# A nanobody against a Beutenbergiaceae SLH domain-containing protein

The target, an SLH domain-containing protein from Beutenbergiaceae, or possibly one domain of it: MPDGTRQFRPLEPINRDAMAAFLYRLADVEDYVPAAPMPFADVAPGAQFATEIAWVAEVGISTGWVGNDGTVIFRPVTPIARDAIAAFLSRYDALD

The starting nanobody: EVQLVESGGGLVQAGGSLRLSCVASGIDVAIYTLAWYRQPPGNERDWVATILLRATYYADSVKGRFTVSRDNAKNTLYLQMNSLEPEDTATYYCWDRNNKIWGQGTLVTVSS

The two are predicted to dock like this:
Amino acid sequence: MPDGTRQFRPLEPINRDAMAAFLYRLADVEDYVPAAPMPFADVAPGAQFATEIAWVAEVGISTGWVGNDGTVIFRPVTPIARDAIAAFLSRYDALD
Amino acid sequence: EVQLVESGGGLVQAGGSLRLSCVASGIDVAIYTLAWYRQPPGNERDWVATILLRATYYADSVKGRFTVSRDNAKNTLYLQMNSLEPEDTATYYCWDRNNKIWGQGTLVTVSS
């Protein structure tokens, strides 16, 4: 709908997994096969967007949170905060 | 078969430094999630540091003093320990999260 030159409209909340999928598609990634098992404890191998989540970790866009026991999680079904969006985009732009 | 072999432990004075090594086989250190844990005498095993692709994470008690790194050509994970304190005395273990494999451990003793 709105042309991008006239006004801004609030976007629907996007979960962190969907943001990973968006950046994966935007980067036009081809032939990616995750090199290692999923690093995040809260992302099952068959979960929605698991490949894209693995990709954003591998390229350094998002690395998750670490708990007191050393477990790292991604929080895939959490709405992405505005500052996290800016961080993801900044790291995406830093890719070769 | 996955194997992790730690080395580099020893006796060191408080304030000193040591570098631990964990030589891996059966996995690629460059891309696997690996971690250091330690078990002080008579206590439970505590998390120390994790390396995950391009990121490193540290327990609060070692932040700023310990650095985890790797040498991909040698398939080796390192833990550089600086400003050692007697409370750092423990057996240090390398851990492969995905295969749930522990190394044998290497003892670090920090004297006051």

Numbering is sequential along each chain. All structures and binding outcomes here are computed, not measured.

The site on the target comprises a loop from A35 to A41, the helical residues A57 to V59, and the loops and strands from G60 to V72. The nanobody's CDR1 and CDR3 meet the first loop, while CDR2 reaches from P39 across the helix to T63, V66 and V72. Framework residues Y37 and W47 lie near the target's D69. The starting design is the first running best.

## Step 1: Positions 53 and 54

Changing L to D at position 53 and R to K at position 54 gives a nanobody predicted to bind much more weakly. In CDR2, L53 rests against the target's A57 and E58, and R54 hydrogen-bonds to the E58 backbone and contacts V59. The variant has no reliable placement. Aspartate may be repelled by E58, but the substitutions cannot be judged separately.

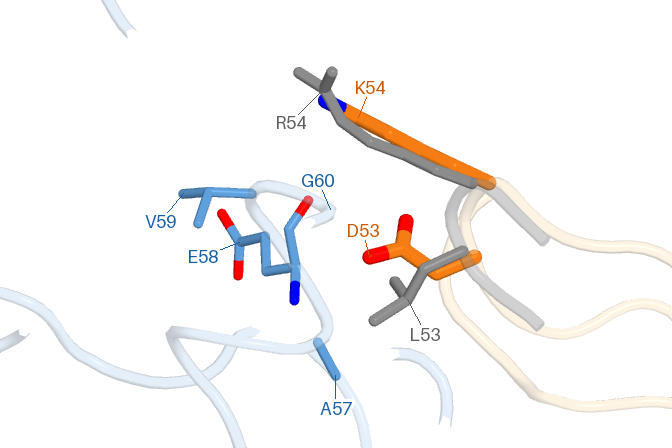
L to D at position 53 and R to K at position 54 near A57 to G60, with old side chains gray, new ones orange and target residues blue. These views use one predicted model apiece and draw its polar contacts as dashes; only those that persist from model to model count as bonds in the text.

## Step 2: Position 57

With Y to R at position 57, the design is predicted to bind far more weakly. This CDR2 tyrosine hydrogen-bonds to the target's T63, including its backbone, and lies against T63, V66 and V72. With arginine the complex becomes uncertain, plausibly because a flexible, charged chain is a poor partner for valines.

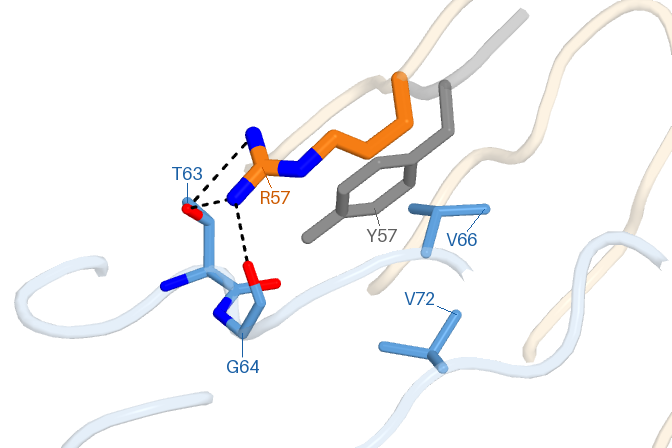
Y to R at position 57, beside target T63, G64, V66 and V72.

## Step 3: Position 98

N to D at position 98, in CDR3, leaves predicted binding about the same. Both similarly shaped residues sit against the target's P37. The neighboring R97 gains a hydrogen bond to the target's P39 backbone without evident benefit, and N98 stays.

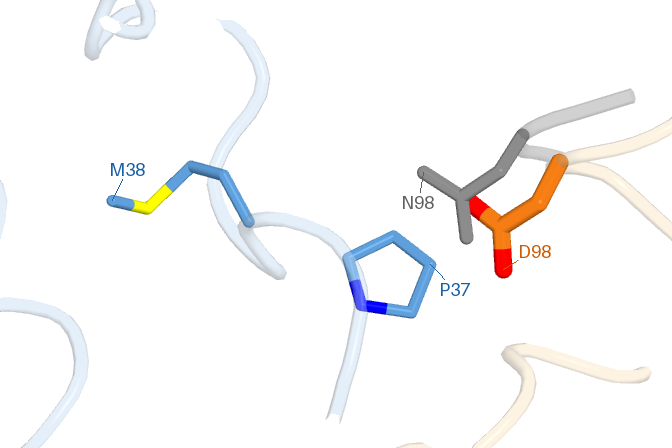
N to D at position 98, beside target P37 and M38.

## Step 4: Positions 54 and 57

R to S at position 54, together with Y to L at position 57, is predicted to weaken binding greatly. No dependable pose emerges. Serine may be too short to reach the target's E58 and V59, and leucine lacks the ring and hydroxyl that tyrosine offers T63. Either could be responsible.

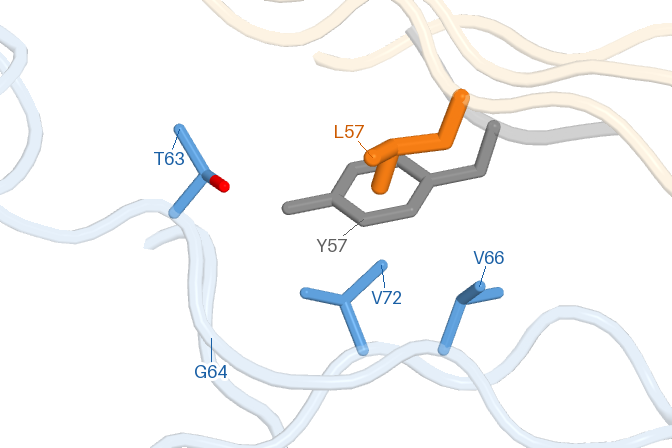
Y to L at position 57, with target T63, G64, V66 and V72.

## Step 5: Position 31

After I to T at position 31, predicted binding is essentially unchanged. In CDR1, isoleucine covers the target's A35 and A36, while threonine keeps only A36. This spot seems to tolerate a smaller, more polar residue, but I31 remains in the running best.

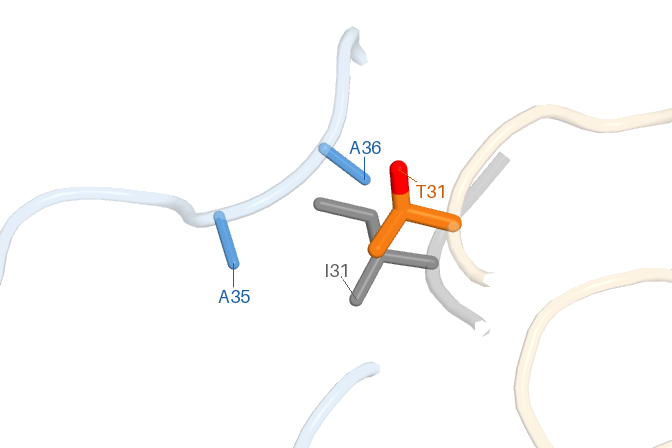
I to T at position 31, beside target A35 and A36.

## Step 6: Position 52

The substitution L to E at position 52 yields a design predicted to bind much more weakly. This CDR2 leucine bridges the target's P39 and V72, and the variant cannot be placed with confidence. Burying a carboxylate between nonpolar side chains is probably costly.

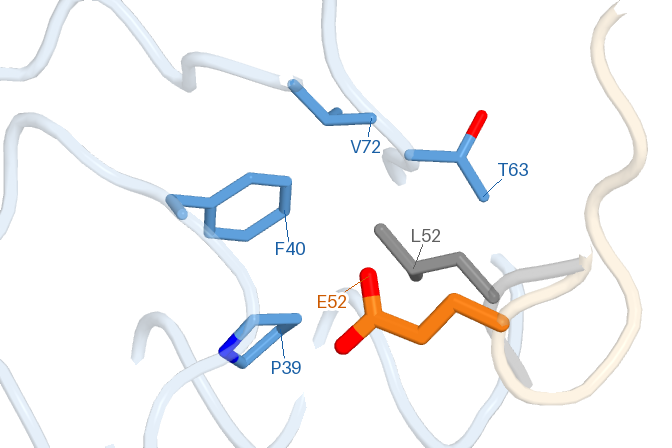
L to E at position 52, with the variant laid onto the earlier design's pose near target P39, F40, T63 and V72.

## Step 7: Positions 32 and 97

Combining Y to K at position 32 with R to K at position 97 sharply weakens predicted binding. Y32 in CDR1 lies on the target's A36 and P37, and R97 in CDR3 hydrogen-bonds to the M38 backbone. The variant's pose is unresolved. Losing a ring against proline may matter, though neither lysine is tested alone.

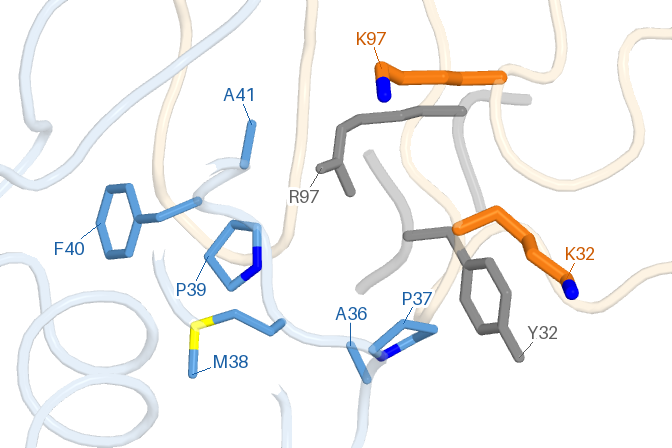
Y to K at position 32 and R to K at position 97, along target A36 to A41.

## Step 8: Positions 54 and 97

With R to H at position 54 and R to Y at position 97, the nanobody is predicted to bind more tightly. Histidine keeps the hydrogen bond to the target's E58 backbone and contacts G60 in place of V59. Tyrosine gives up the M38 bond and only brushes M38 to A41 and T71. Meanwhile, the nanobody's T50 gains a hydrogen bond to the target's G70 backbone. The credit cannot be divided, and both substitutions enter the running best.

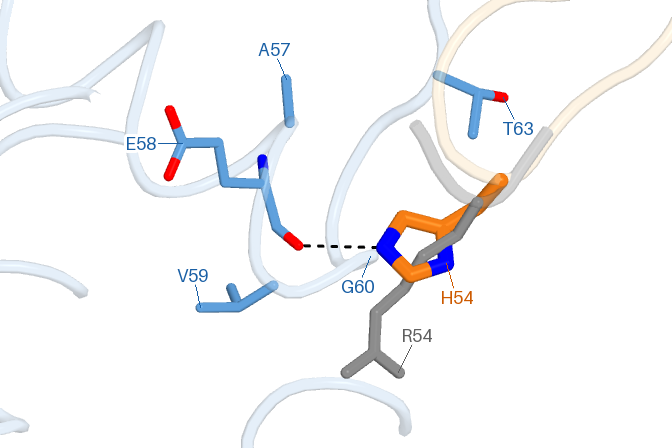
R to H at position 54, near target A57 to G60 and T63.

## Step 9: Positions 54 and 57

H to S at position 54, paired with Y to I at position 57, is predicted to bind far more weakly than the running best. There, H54 bonds to the target's E58 backbone and Y57 to the backbone of T63 and G64. The variant finds no convincing pose, echoing step 4, which also combined serine with an aliphatic residue.

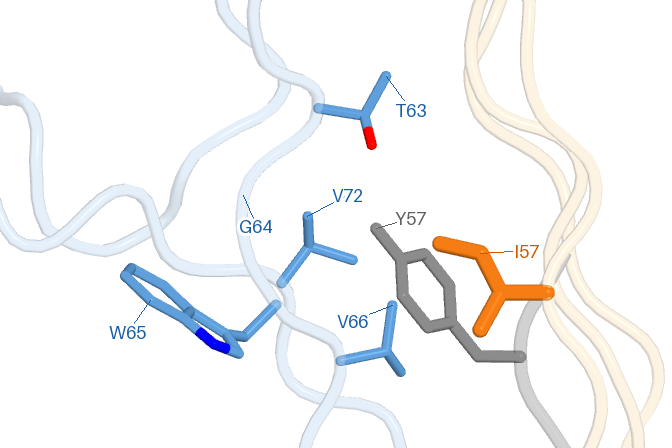
Y to I at position 57, beside target T63 to V66 and V72.

## Step 10: Positions 54 and 57

Introducing H to W at position 54 and Y to W at position 57 gives a design predicted to bind more weakly. W54 lies against the target's G60 and T63, and W57 against T63, V66 and V72, but the hydrogen bonds at both positions disappear. The nanobody's Y32 picks up A36, while its L52 loses V72. Extra bulk apparently does not replace well-placed polar groups.

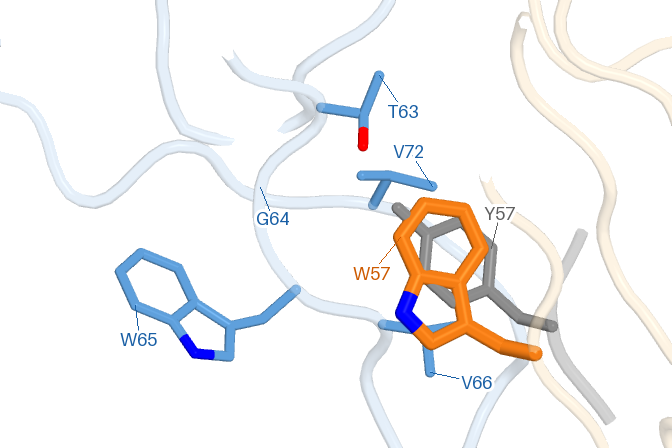
Y to W at position 57, with target T63 to V66 and V72.

## Step 11: Position 31

I to L at position 31 makes a nanobody that is predicted to bind more tightly. Leucine covers the target's A35 and A36 just as isoleucine does, so the contacts do not explain the gain, though its branching may fit the alanines better. L31 is carried forward.

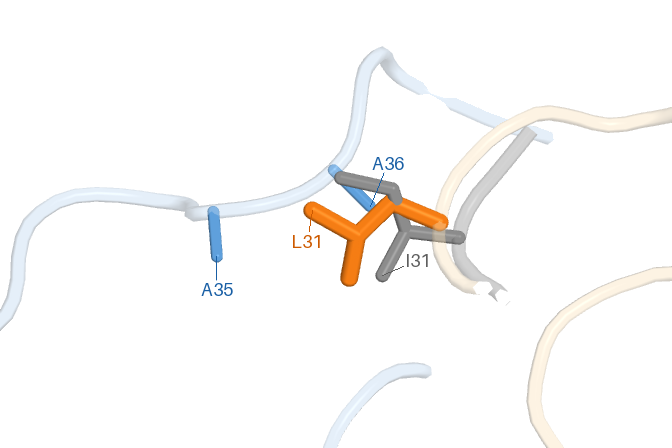
I to L at position 31, against target A35 and A36.

## Step 12: Position 53

With L to I at position 53, predicted binding tightens. Isoleucine keeps the contact with the target's E58 and loses A57, which offers no obvious explanation. A β-branched side chain might steady CDR2. I53 joins the running best.

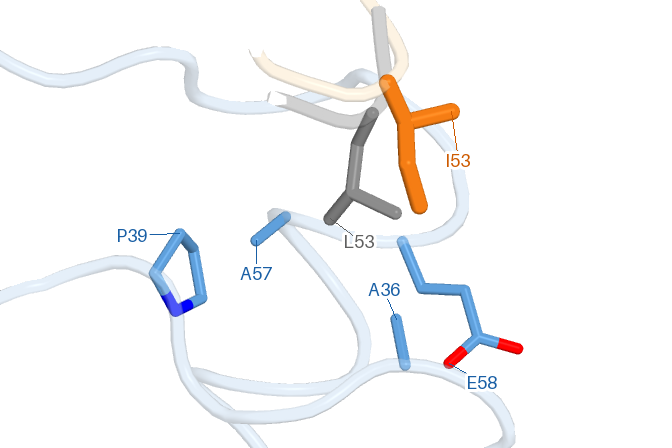
L to I at position 53, near target A36, P39, A57 and E58.

## Step 13: Positions 32 and 57

Y to H at position 32, with Y to F at position 57, is predicted to bind more weakly. H32 retains the contact with the target's P37. F57 still lies on V66 and V72 and touches T63, but the hydrogen bonds to T63 and G64 are gone. The missing hydroxyl is a likely cause, although histidine may contribute.

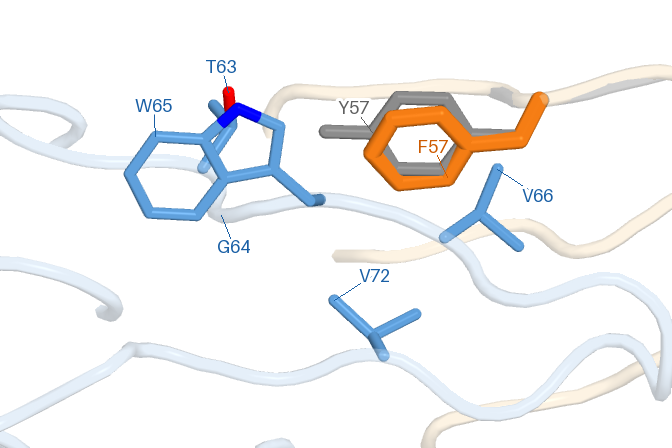
Y to F at position 57, beside target T63 to V66 and V72.

## Step 14: Positions 52 and 57

When L to P at position 52 accompanies Y to F at position 57, the design is predicted to bind much more weakly. Proline loses leucine's hold on the target's P39 and V72 and makes no lasting contact. F57 keeps V66 and V72 without hydrogen bonds, and the nanobody's Y97 gains T71. The larger drop than in step 13 suggests that L52 matters, though position 32 also differs between them.

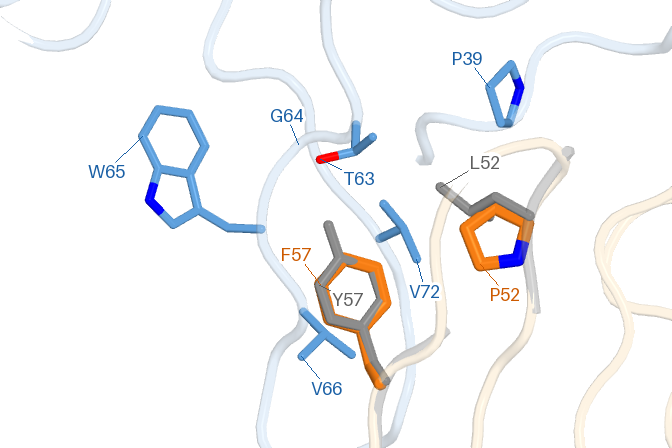
L to P at position 52 and Y to F at position 57, with target P39, T63 to V66 and V72.

## Step 15: Position 54

The single substitution H to A at position 54 weakens predicted binding. In the running best, histidine bonds to the target's E58 backbone and lies against V59 and G60. Alanine merely grazes A57, E58, G60 and T63, so reach and hydrogen bonding probably both count here.

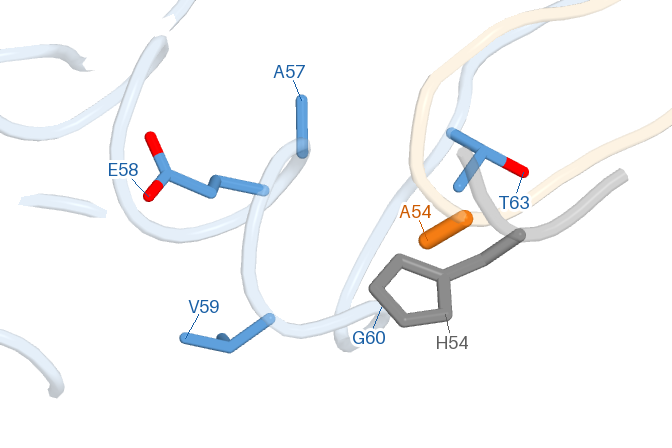
H to A at position 54, near target A57 to G60 and T63.

## Step 16: Position 97

Y to W at position 97 is predicted to bind about as tightly as the running best. Tyrosine now rests on the target's A41, and tryptophan adds P39 without clear advantage. Either ring seems acceptable, and Y97 stays.

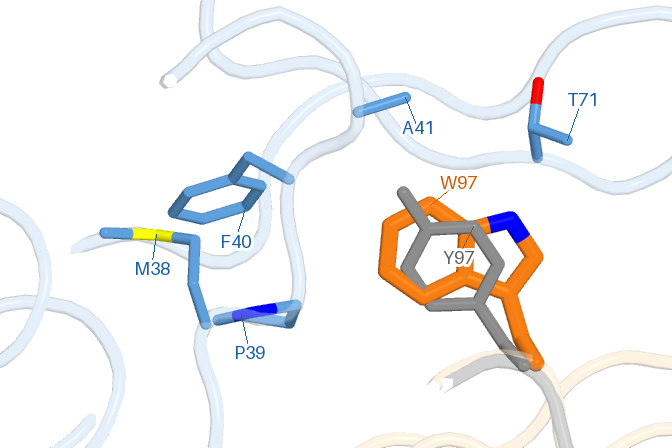
Y to W at position 97, beside target M38 to A41 and T71.

## Step 17: Position 97

With Y to I at position 97, the nanobody is predicted to bind more weakly. Isoleucine loses the target's A41 and only skims G70, presumably because it cannot reach as far as the aromatic residues do.

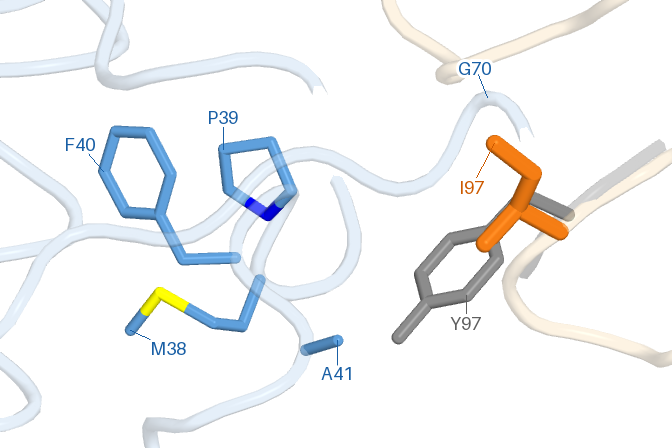
Y to I at position 97, with target M38 to A41 and G70.

## The resulting design

The best design overall is the one from step 12: EVQLVESGGGLVQAGGSLRLSCVASGIDVALYTLAWYRQPPGNERDWVATILIHATYYADSVKGRFTVSRDNAKNTLYLQMNSLEPEDTATYYCWDYNNKIWGQGTLVTVSS

It carries L31, I53, H54 and Y97, has a confidently modelled interface, and is predicted to bind much more tightly than the starting nanobody.

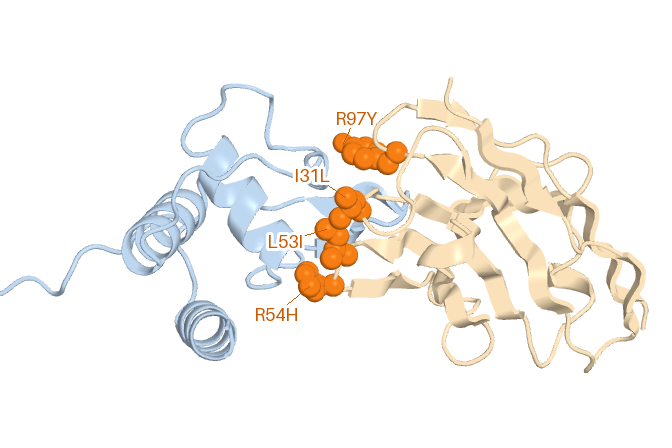
The whole final complex, with the target pale blue, the nanobody pale orange and side chains that differ from the start as orange spheres.

## What this target wants

The predictions favor a CDR2 that combines nonpolar packing with hydrogen bonds to the target's backbone. Nanobody position 57 does best with tyrosine, which covers V66 and V72 while bonding to T63 and G64. Every design that replaces it fares worse, though most carry a second substitution. Position 52 favors leucine between P39 and V72, position 53 isoleucine against E58, and position 54 a residue such as histidine that can bond to the E58 backbone.

Along the target's A35 to A41 loop, the predictions favor leucine at nanobody position 31 and tyrosine or tryptophan over isoleucine at 97. Y32 is retained against P37, and position 98 accepts asparagine or aspartate. The nanobody's Y37, W47 and T50 contact the target around D69 and G70, and A55 meets T63, but none is varied.

The predictions argue against charge at positions 52 and 57 and a very small side chain at 54. Proline at 52, aspartate at 53 and lysine at 32 also merit caution, although each appears only in a paired substitution.